# Mutational steps in a minibinder against ATP synthase subunit delta

The target was ATP synthase subunit delta from Betaproteobacteria.

Target sequence: MAELVTVARPYAEASFKAALEGNALGPVSDGLQMVAAIANDAQMRSVVTNPRVNSQQKKELFAAVAGTGLHANVTNLVAMLVDNHREVLLPLISSQFEELKRDHERVLHAKITSAQPLTDAQRSELVASLERQYGRKVEAEVDVDPELLGGARVQVGDQVIHASVRDALAQMAAALAR

Starting minibinder sequence: SEEKERDLREIAKIYAKIRKIERKAKREINKILASGSPKAYEKIQKVRRRAEKKIRKLKNQAYPYAEAYVS

Every structure and every binding outcome described here was computed by a structure prediction model; none was measured in an assay.

## Asn60Tyr/Ala66Ile

Given Asn60Tyr/Ala66Ile, binding of the starting design, the first template, was predicted to stay level. Both positions lie in the binder's helix 2. Asn60 had only grazed the target's Gln43, and Tyr60 made no steady contact at all. Ala66 had rested against the target's Met44 and Val47, whereas Ile66 lay against Gln43 instead. The binder's Tyr63 also lost its packing against Val47. The contacts do not explain why these losses left the prediction unmoved. The template was kept unchanged.

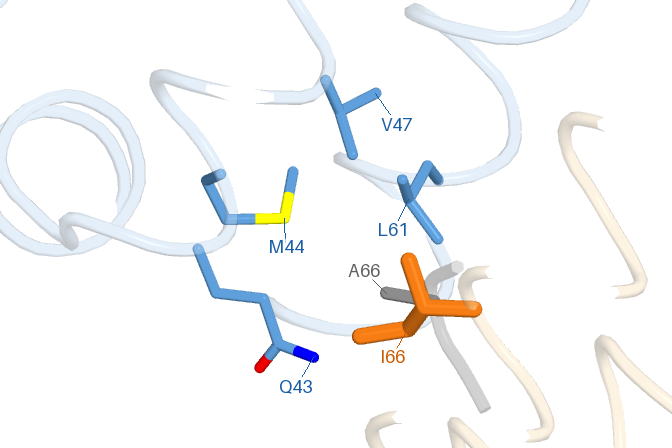
Close-up of Ala66Ile, with the old side chain in gray, the new one in orange and the target's Gln43, Met44, Val47 and Leu61 in blue. Throughout, dashed lines are the polar contacts of just the one model drawn; the text counts only contacts that most of the models share.

## Glu5Lys/Asn60Asp

With the binder given Glu5Lys/Asn60Asp, the model expected it to bind the target better than the template did. Position 5, in helix 1, had no steady target contact before or after the change. At position 60, the light touch of Asn60 on the target's Gln43 became a hydrogen bond from Asp60, a plausible pairing of two polar side chains. The binder's Tyr69 also gained packing against the target's Leu61. The two mutations were not separated, so the gain belongs to the pair. Both were carried into the new template.

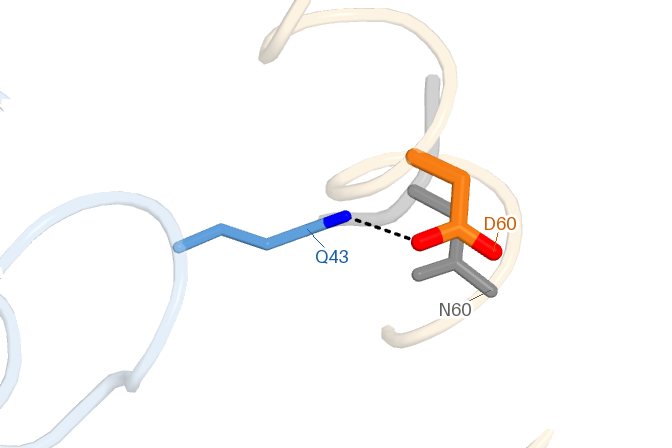
Close-up of Asn60Asp beside the target's Gln43.

## Glu67Val/Tyr69Phe

The Glu67Val/Tyr69Phe variant was predicted to be a better binder than the template. Glu67, in helix 2, had made no steady contact with the target, while Val67 lightly touched the target's Val47. Tyr69 had packed against the target's Gln57 and Leu61, with a hydrogen bond to Glu60 and another from its own backbone to Gln57. Phe69 gave up both hydrogen bonds but kept the packing and extended it to Glu60. The nonpolar character of both new side chains may suit this patch, which includes Val47 and Leu61, though the step did not show which mutation mattered more. Both joined the template.

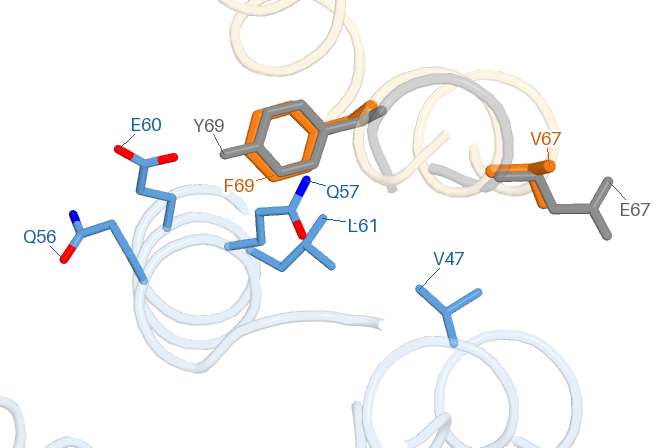
Close-up of Tyr69Phe and Glu67Val, with the target's Val47, Gln56, Gln57, Glu60 and Leu61.

## Asp7Leu/Pro64Leu

Given Asp7Leu/Pro64Leu, binding was predicted to rise above that of the template. Neither position, one in each helix, touched the target before or after. Elsewhere, the binder's Arg19 lost a hydrogen bond to the backbone of the target's Ala66, and Lys59 lost its salt bridge with Asp41. The contacts therefore do not account for the improvement. One possibility is that replacing proline, which disfavors helices, steadied the binder's helix 2. Both mutations were carried forward.

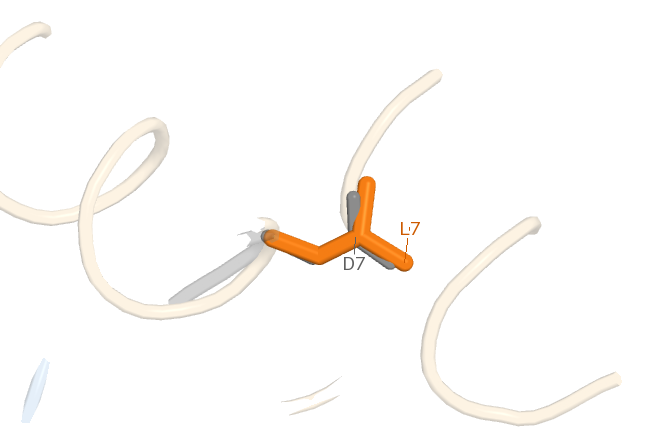
Close-up of Asp7Leu, with no target residue near enough to be drawn.

## Arg19Ala/Phe69Tyr

With the binder given Arg19Ala/Phe69Tyr, the model expected it to bind the target worse than the template. Arg19, in helix 1, had lain against the target's Met34 and formed a hydrogen bond to the backbone of Val65; Ala19 reached neither. Tyr69 recovered the hydrogen bond to the target's Glu60 and still packed against Gln57 and Leu61. The short alanine's loss of contact is the likelier cause, but the pair was not separated. The template stayed as it was, with Arg19 and Phe69.

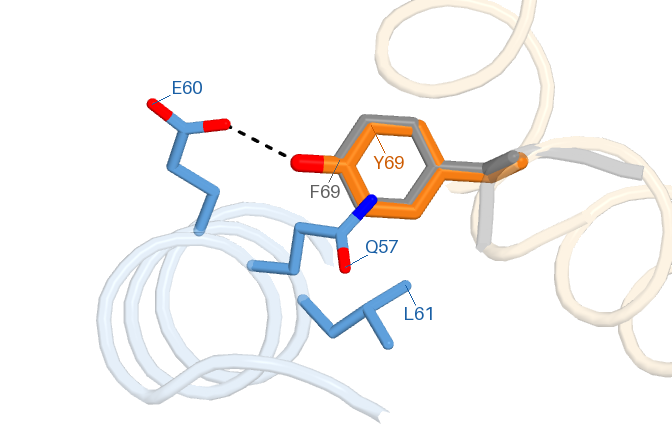
Close-up of Phe69Tyr, with the target's Gln57, Glu60 and Leu61.

## Ala12Leu/Lys59Arg

The Ala12Leu/Lys59Arg variant looked, by prediction, like a worse binder than the template. Ala12, in helix 1, had packed against the target's Ala64, and Leu12 did so too while also reaching Gly67. In helix 2, Lys59 had lightly touched the target's Asp41 and Gln43, and Arg59 packed more firmly against Asp41. The listed contacts grew, so they do not explain the decline. The extra bulk at position 12 may have been costly. Neither mutation was kept.

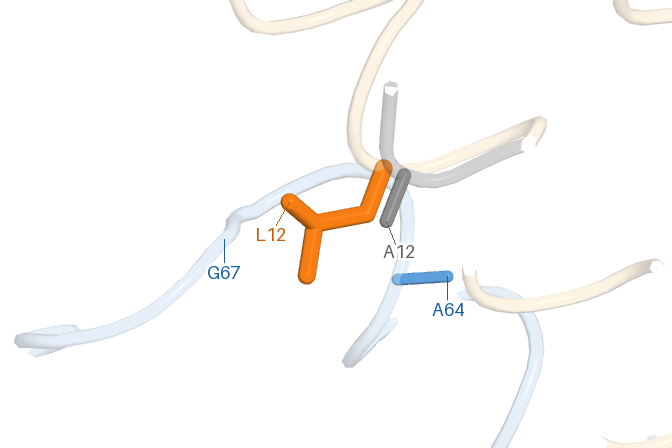
Close-up of Ala12Leu, with the target's Ala64 and Gly67.

## Tyr63Arg/Val70Leu

Given Tyr63Arg/Val70Leu, binding was predicted to drop far below that of the template. Arg63 lay against the same target residues as Tyr63 had, Gln43 and Val47. Leu70 kept Val70's packing against Val47 and Val53 and added Gln57 and Leu61. The binder's Arg56 lost its salt bridge with the target's Asp41 and its hydrogen bond to Gln43. Lys59 took up a salt bridge with Asp41 and packed against Gln43, and Tyr15 gained a hydrogen bond to Asp41. A charged arginine is probably a poorer match for nonpolar Val47 than an aromatic ring, but the fault could not be assigned to one mutation. The template was retained.

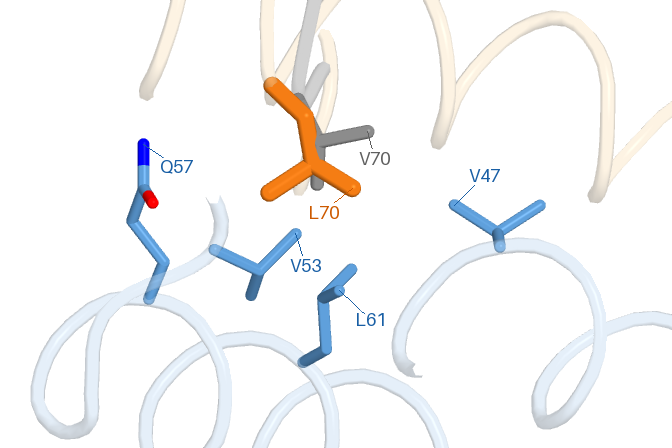
Close-up of Val70Leu, with the target's Val47, Val53, Gln57 and Leu61.

## Tyr63Ser/Phe69Pro

With the binder given Tyr63Ser/Phe69Pro, it was expected to bind the target far worse than the template. The model could not place this variant reliably, so there were no new contacts to interpret. In the template, Tyr63 packed against the target's Gln43 and Val47, and Phe69 against Gln57, Glu60 and Leu61. The step removed both aromatic side chains at once, which probably stripped away much of helix 2's grip. Neither mutation was retained.

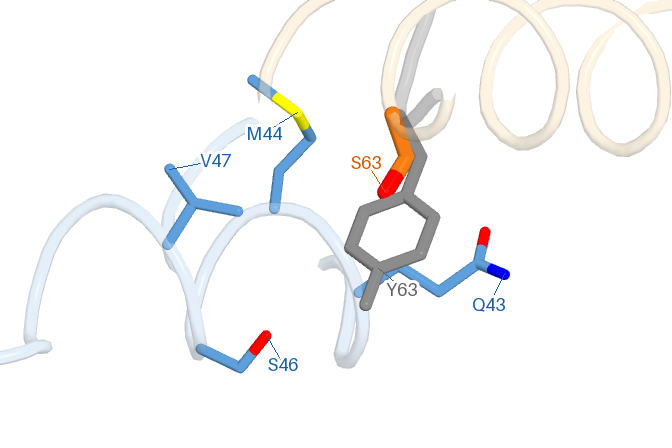
Close-up of Tyr63Ser, laid onto the earlier design's pose, with the target's Gln43, Met44, Ser46 and Val47.

## Lys4Thr/Tyr63Arg

The Lys4Thr/Tyr63Arg variant was predicted to be a far worse binder than the template. Again the model gave no dependable placement on the target. Lys4, in helix 1, had only brushed the target's Gln57, while Tyr63 had packed against Gln43 and Val47. Loss of the aromatic ring is the likelier reason, and it agrees with the earlier step that placed arginine here beside a different mutation. The template did not change.

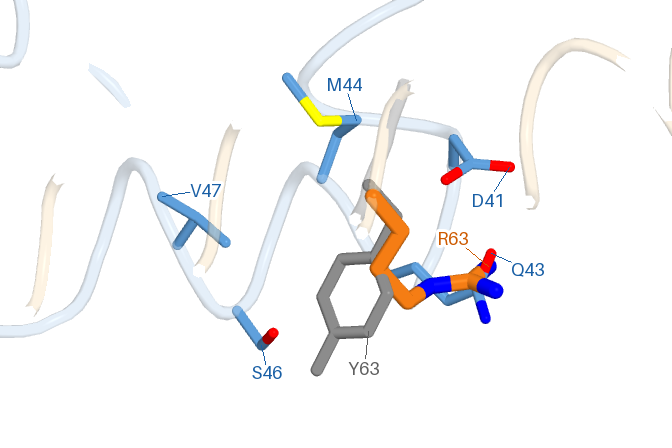
Close-up of Tyr63Arg, laid onto the earlier design's pose, with the target's Asp41, Gln43, Met44, Ser46 and Val47.

## Arg27Lys/Arg49Lys

Given Arg27Lys/Arg49Lys, binding was predicted to stay level with the template. Position 27 is in helix 1 and position 49 in helix 2, and neither touched the target with either side chain. Both substitutions preserved the positive charge, which fits the absence of any predicted effect. The template kept its arginines.

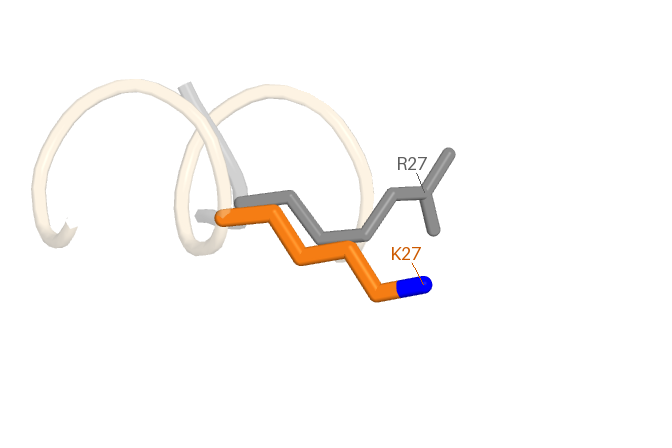
Close-up of Arg27Lys, with no target residue near enough to be drawn.

## Asp60Asn/Gln61Lys

With the binder given Asp60Asn/Gln61Lys, the model expected it to bind the target no differently from the template. Asp60 by now only skimmed the target's Gln43, and Asn60, the residue of the starting design, did the same. Position 61, also in helix 2, had no steady contact either way. Such slight contact probably left little to lose. The template kept Asp60 and Gln61.

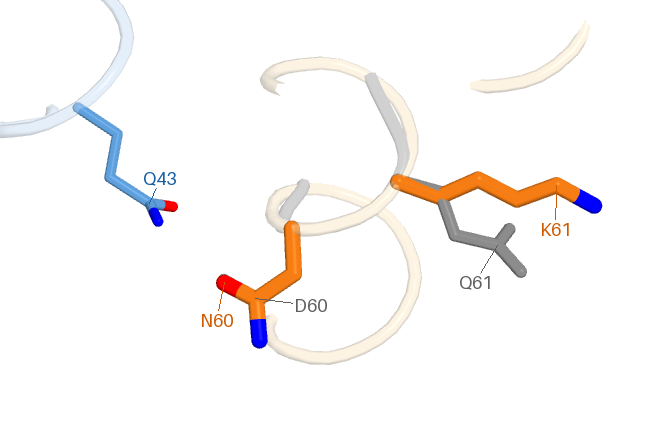
Close-up of Asp60Asn and Gln61Lys, with the target's Gln43.

## Leu8Glu/Arg56Gln

The Leu8Glu/Arg56Gln variant looked, by prediction, like a far worse binder than the template. Leu8, in helix 1, had packed against the target's Glu60, Leu61 and Ala64; Glu8 kept only Ala64 and put a like charge close to Glu60. In helix 2, Gln56 kept Arg56's hydrogen bond to the target's Gln43 but lost the salt bridge with Asp41, which Lys59 took up. Asp60 gained a hydrogen bond to Gln43 and Ala66 packed against Leu61, while Ala12 let go of Ala64 and Phe69 of Leu61. Repulsion between the two acids probably contributed, but Arg56Gln may have too. Neither mutation was adopted.

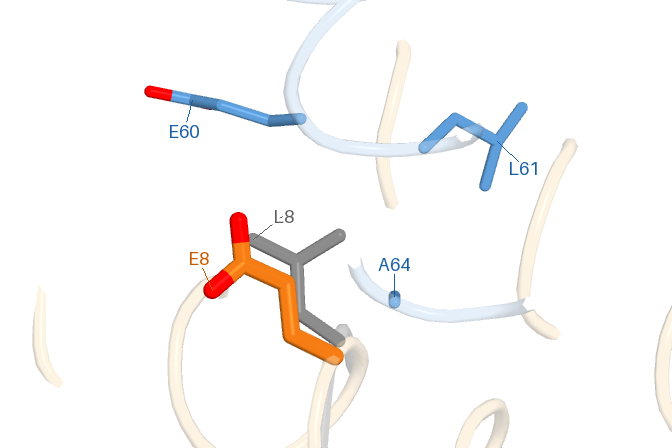
Close-up of Leu8Glu, with the target's Glu60, Leu61 and Ala64.

## Leu8Lys/Val70Ser

Given Leu8Lys/Val70Ser, binding was predicted to drop below that of the template. Lys8 formed a salt bridge with the target's Glu60 but lost Leu8's packing against Leu61 and Ala64. Ser70 still lay against the target's Val53 but no longer against Val47. The backbone of the binder's Phe69 gained a hydrogen bond to Gln57. The opposite charge at position 8 apparently did not make up for the nonpolar contact given up across the two sites. The template was unchanged.

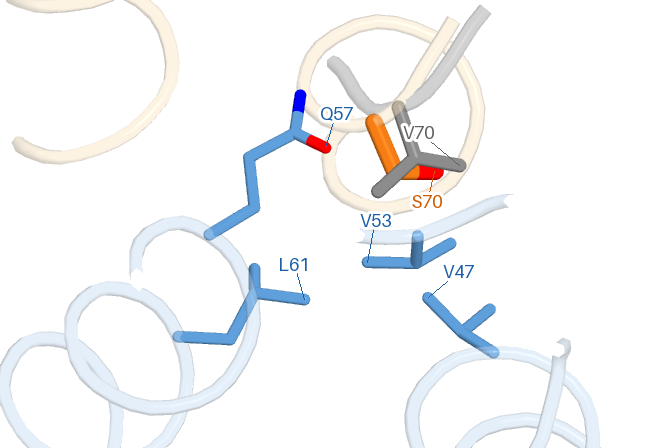
Close-up of Val70Ser, with the target's Val47, Val53, Gln57 and Leu61.

## Tyr15Ile/Arg19Tyr

With the binder given Tyr15Ile/Arg19Tyr, it was expected to bind the target far worse than the template. No trustworthy placement was obtained. Both residues lie in helix 1: Tyr15 had packed against the target's Val65, and Arg19 had packed against Met34 and bonded to the backbone of Val65. Tyrosine lacks arginine's positive charge, which may have mattered, but two neighboring contacts changed together. The template kept both original residues.

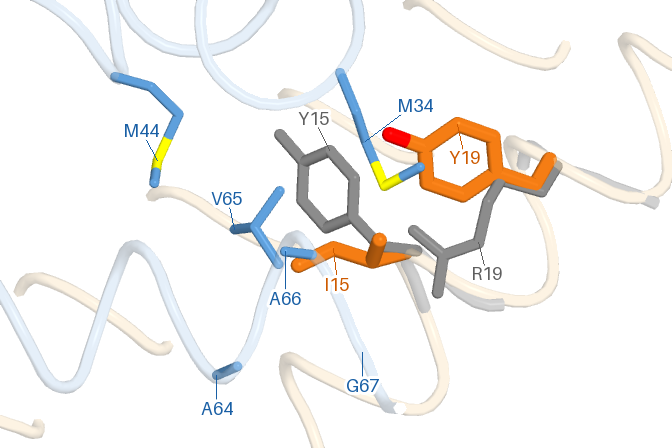
Close-up of Arg19Tyr and Tyr15Ile, laid onto the earlier design's pose, with the target's Met34, Met44, Ala64, Val65, Ala66 and Gly67.

## Phe69Met/Val70Ala

The Phe69Met/Val70Ala variant was predicted to be a far worse binder than the template. Met69 stayed against the target's Gln57 but lost Glu60 and Leu61. Ala70 made only faint contact with Val47, Arg52 and Val53. Arg56 lost both its salt bridge with Asp41 and its hydrogen bond to Gln43, Asp60 gained a hydrogen bond to Gln43, and the binder's Ile11 moved from Ala64 to Leu61. The smaller side chain at position 70 and the loss of the ring at 69 probably both weakened the packing. The template was left as it stood.

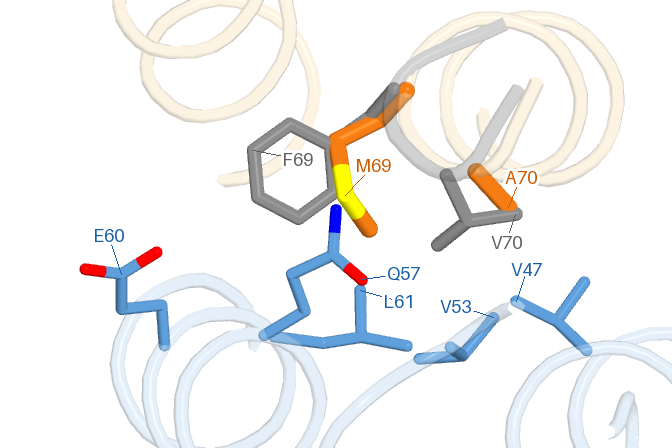
Close-up of Phe69Met and Val70Ala, with the target's Val47, Val53, Gln57, Glu60 and Leu61.

## Leu8Val/Ala12Trp

Given Leu8Val/Ala12Trp, binding was predicted to fall far below that of the template. Val8, shorter than leucine, only skimmed the target's Glu60 and Ala64 and lost Leu61. Trp12 kept Ala64 and added Gly67 and Thr68. As with leucine at position 12, a larger side chain reached more of the target without a predicted benefit, so bulk there may be unwelcome. The shortened residue 8 could equally be to blame. Neither mutation was carried forward.

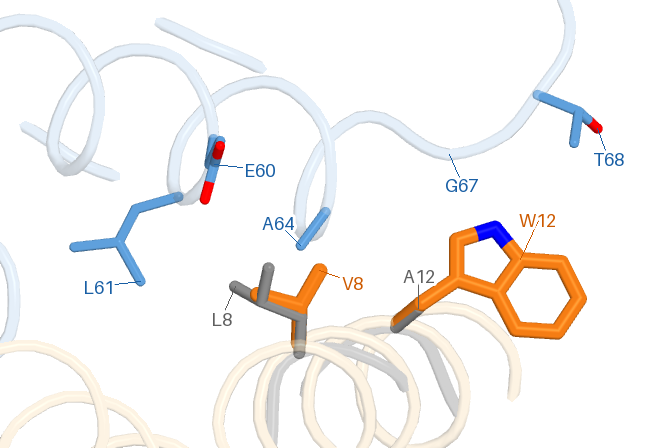
Close-up of Leu8Val and Ala12Trp, with the target's Glu60, Leu61, Ala64, Gly67 and Thr68.

## Ile11Met/Arg56Tyr

With the binder given Ile11Met/Arg56Tyr, the model expected it to bind the target far worse than the template. Met11, in helix 1, packed against the target's Leu61 rather than Ala64. Tyr56 made no steady contact, losing Arg56's salt bridge with Asp41 and hydrogen bond to Gln43. Lys59 formed a salt bridge with Asp41 and Asp60 a hydrogen bond to Gln43, evidently without compensating. Loss of the positive charge at position 56 is a reasonable suspect, though not an isolated one. The template remained in place.

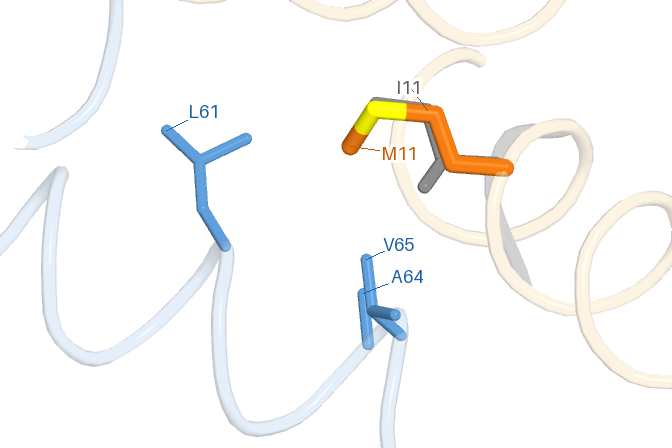
Close-up of Ile11Met, with the target's Leu61, Ala64 and Val65.

## Arg19Tyr/Tyr63Ala

The Arg19Tyr/Tyr63Ala variant looked, by prediction, like a far worse binder than the template. The model could not settle it on the target with any confidence. The step removed Arg19's contacts with the target's Met34 and the backbone of Val65, together with Tyr63's packing against Gln43 and Val47. Alanine is too small to replace the tyrosine ring, which probably contributed, but the two losses cannot be weighed apart. The template was not altered.

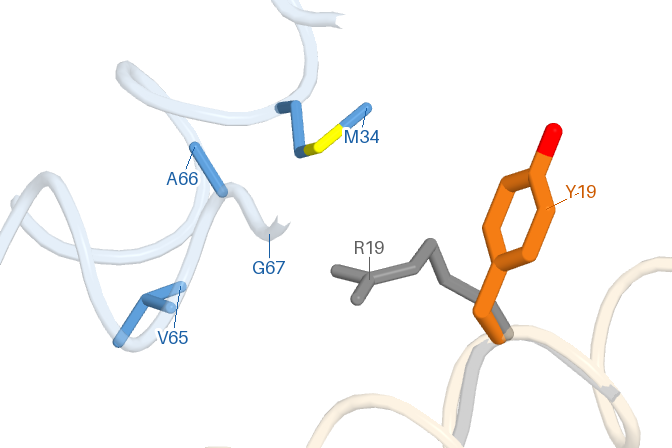
Close-up of Arg19Tyr, laid onto the earlier design's pose, with the target's Met34, Val65, Ala66 and Gly67.

## The final design

The best design was therefore the template carrying Glu5Lys, Asp7Leu, Asn60Asp, Pro64Leu, Glu67Val and Tyr69Phe. It was predicted to bind far better than the starting design, and its interface was modelled with confidence.

Final minibinder sequence: SEEKKRLLREIAKIYAKIRKIERKAKREINKILASGSPKAYEKIQKVRRRAEKKIRKLKDQAYLYAVAFVS

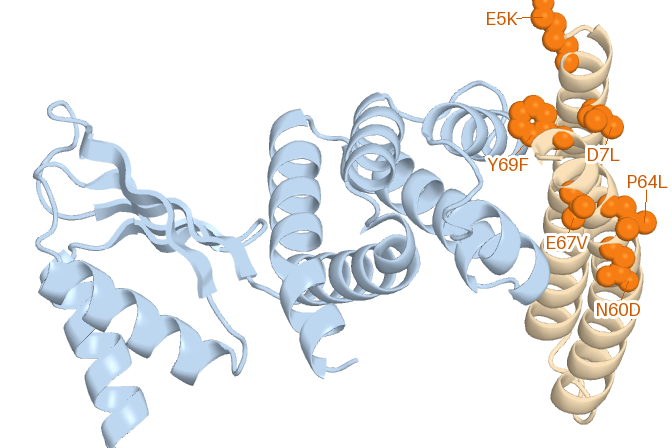
The whole final complex, with the target in pale blue, the binder in pale orange and the side chains that differ from the start as orange spheres.

## What this target wants from a binder

The predictions favor a two-helix binder that sets nonpolar and aromatic side chains against the target's Val47, Val53, Leu61 and Ala64, framed by a few well-placed charges. Because mutations came in pairs, most of these lessons are tendencies rather than proofs.

In the binder's helix 2, position 63 favored tyrosine: arginine, serine and alanine all accompanied large predicted losses. Position 69 favored phenylalanine; tyrosine, methionine and proline each appeared in weaker variants. Position 70 favored valine, since serine and alanine gave up contact, and leucine was tried only beside a disruptive change at 63. Position 56 favored arginine, which faces the target's Asp41 and Gln43; both replacements lost that salt bridge.

In helix 1, position 8 favored leucine. Glutamate met the target's Glu60 with like charge, lysine gained a salt bridge yet still fell short, and valine reached too little. Position 12 favored small alanine over leucine or tryptophan. Position 19 favored arginine, which reaches Met34 and the backbone of Val65. Ile11 and Tyr15 also deserve keeping, though each was tested only once and in company.

Other positions looked more forgiving. Aspartate and asparagine at position 60 were nearly interchangeable in the later template, and lysine could replace arginine at 27 and 49. Distance from the target did not make a position irrelevant, however: the Asp7Leu/Pro64Leu pair was predicted to help without touching it. The predictions advise against charge or lost bulk at the nonpolar contacts, against added bulk at position 12, and against assuming that more contacts mean better binding.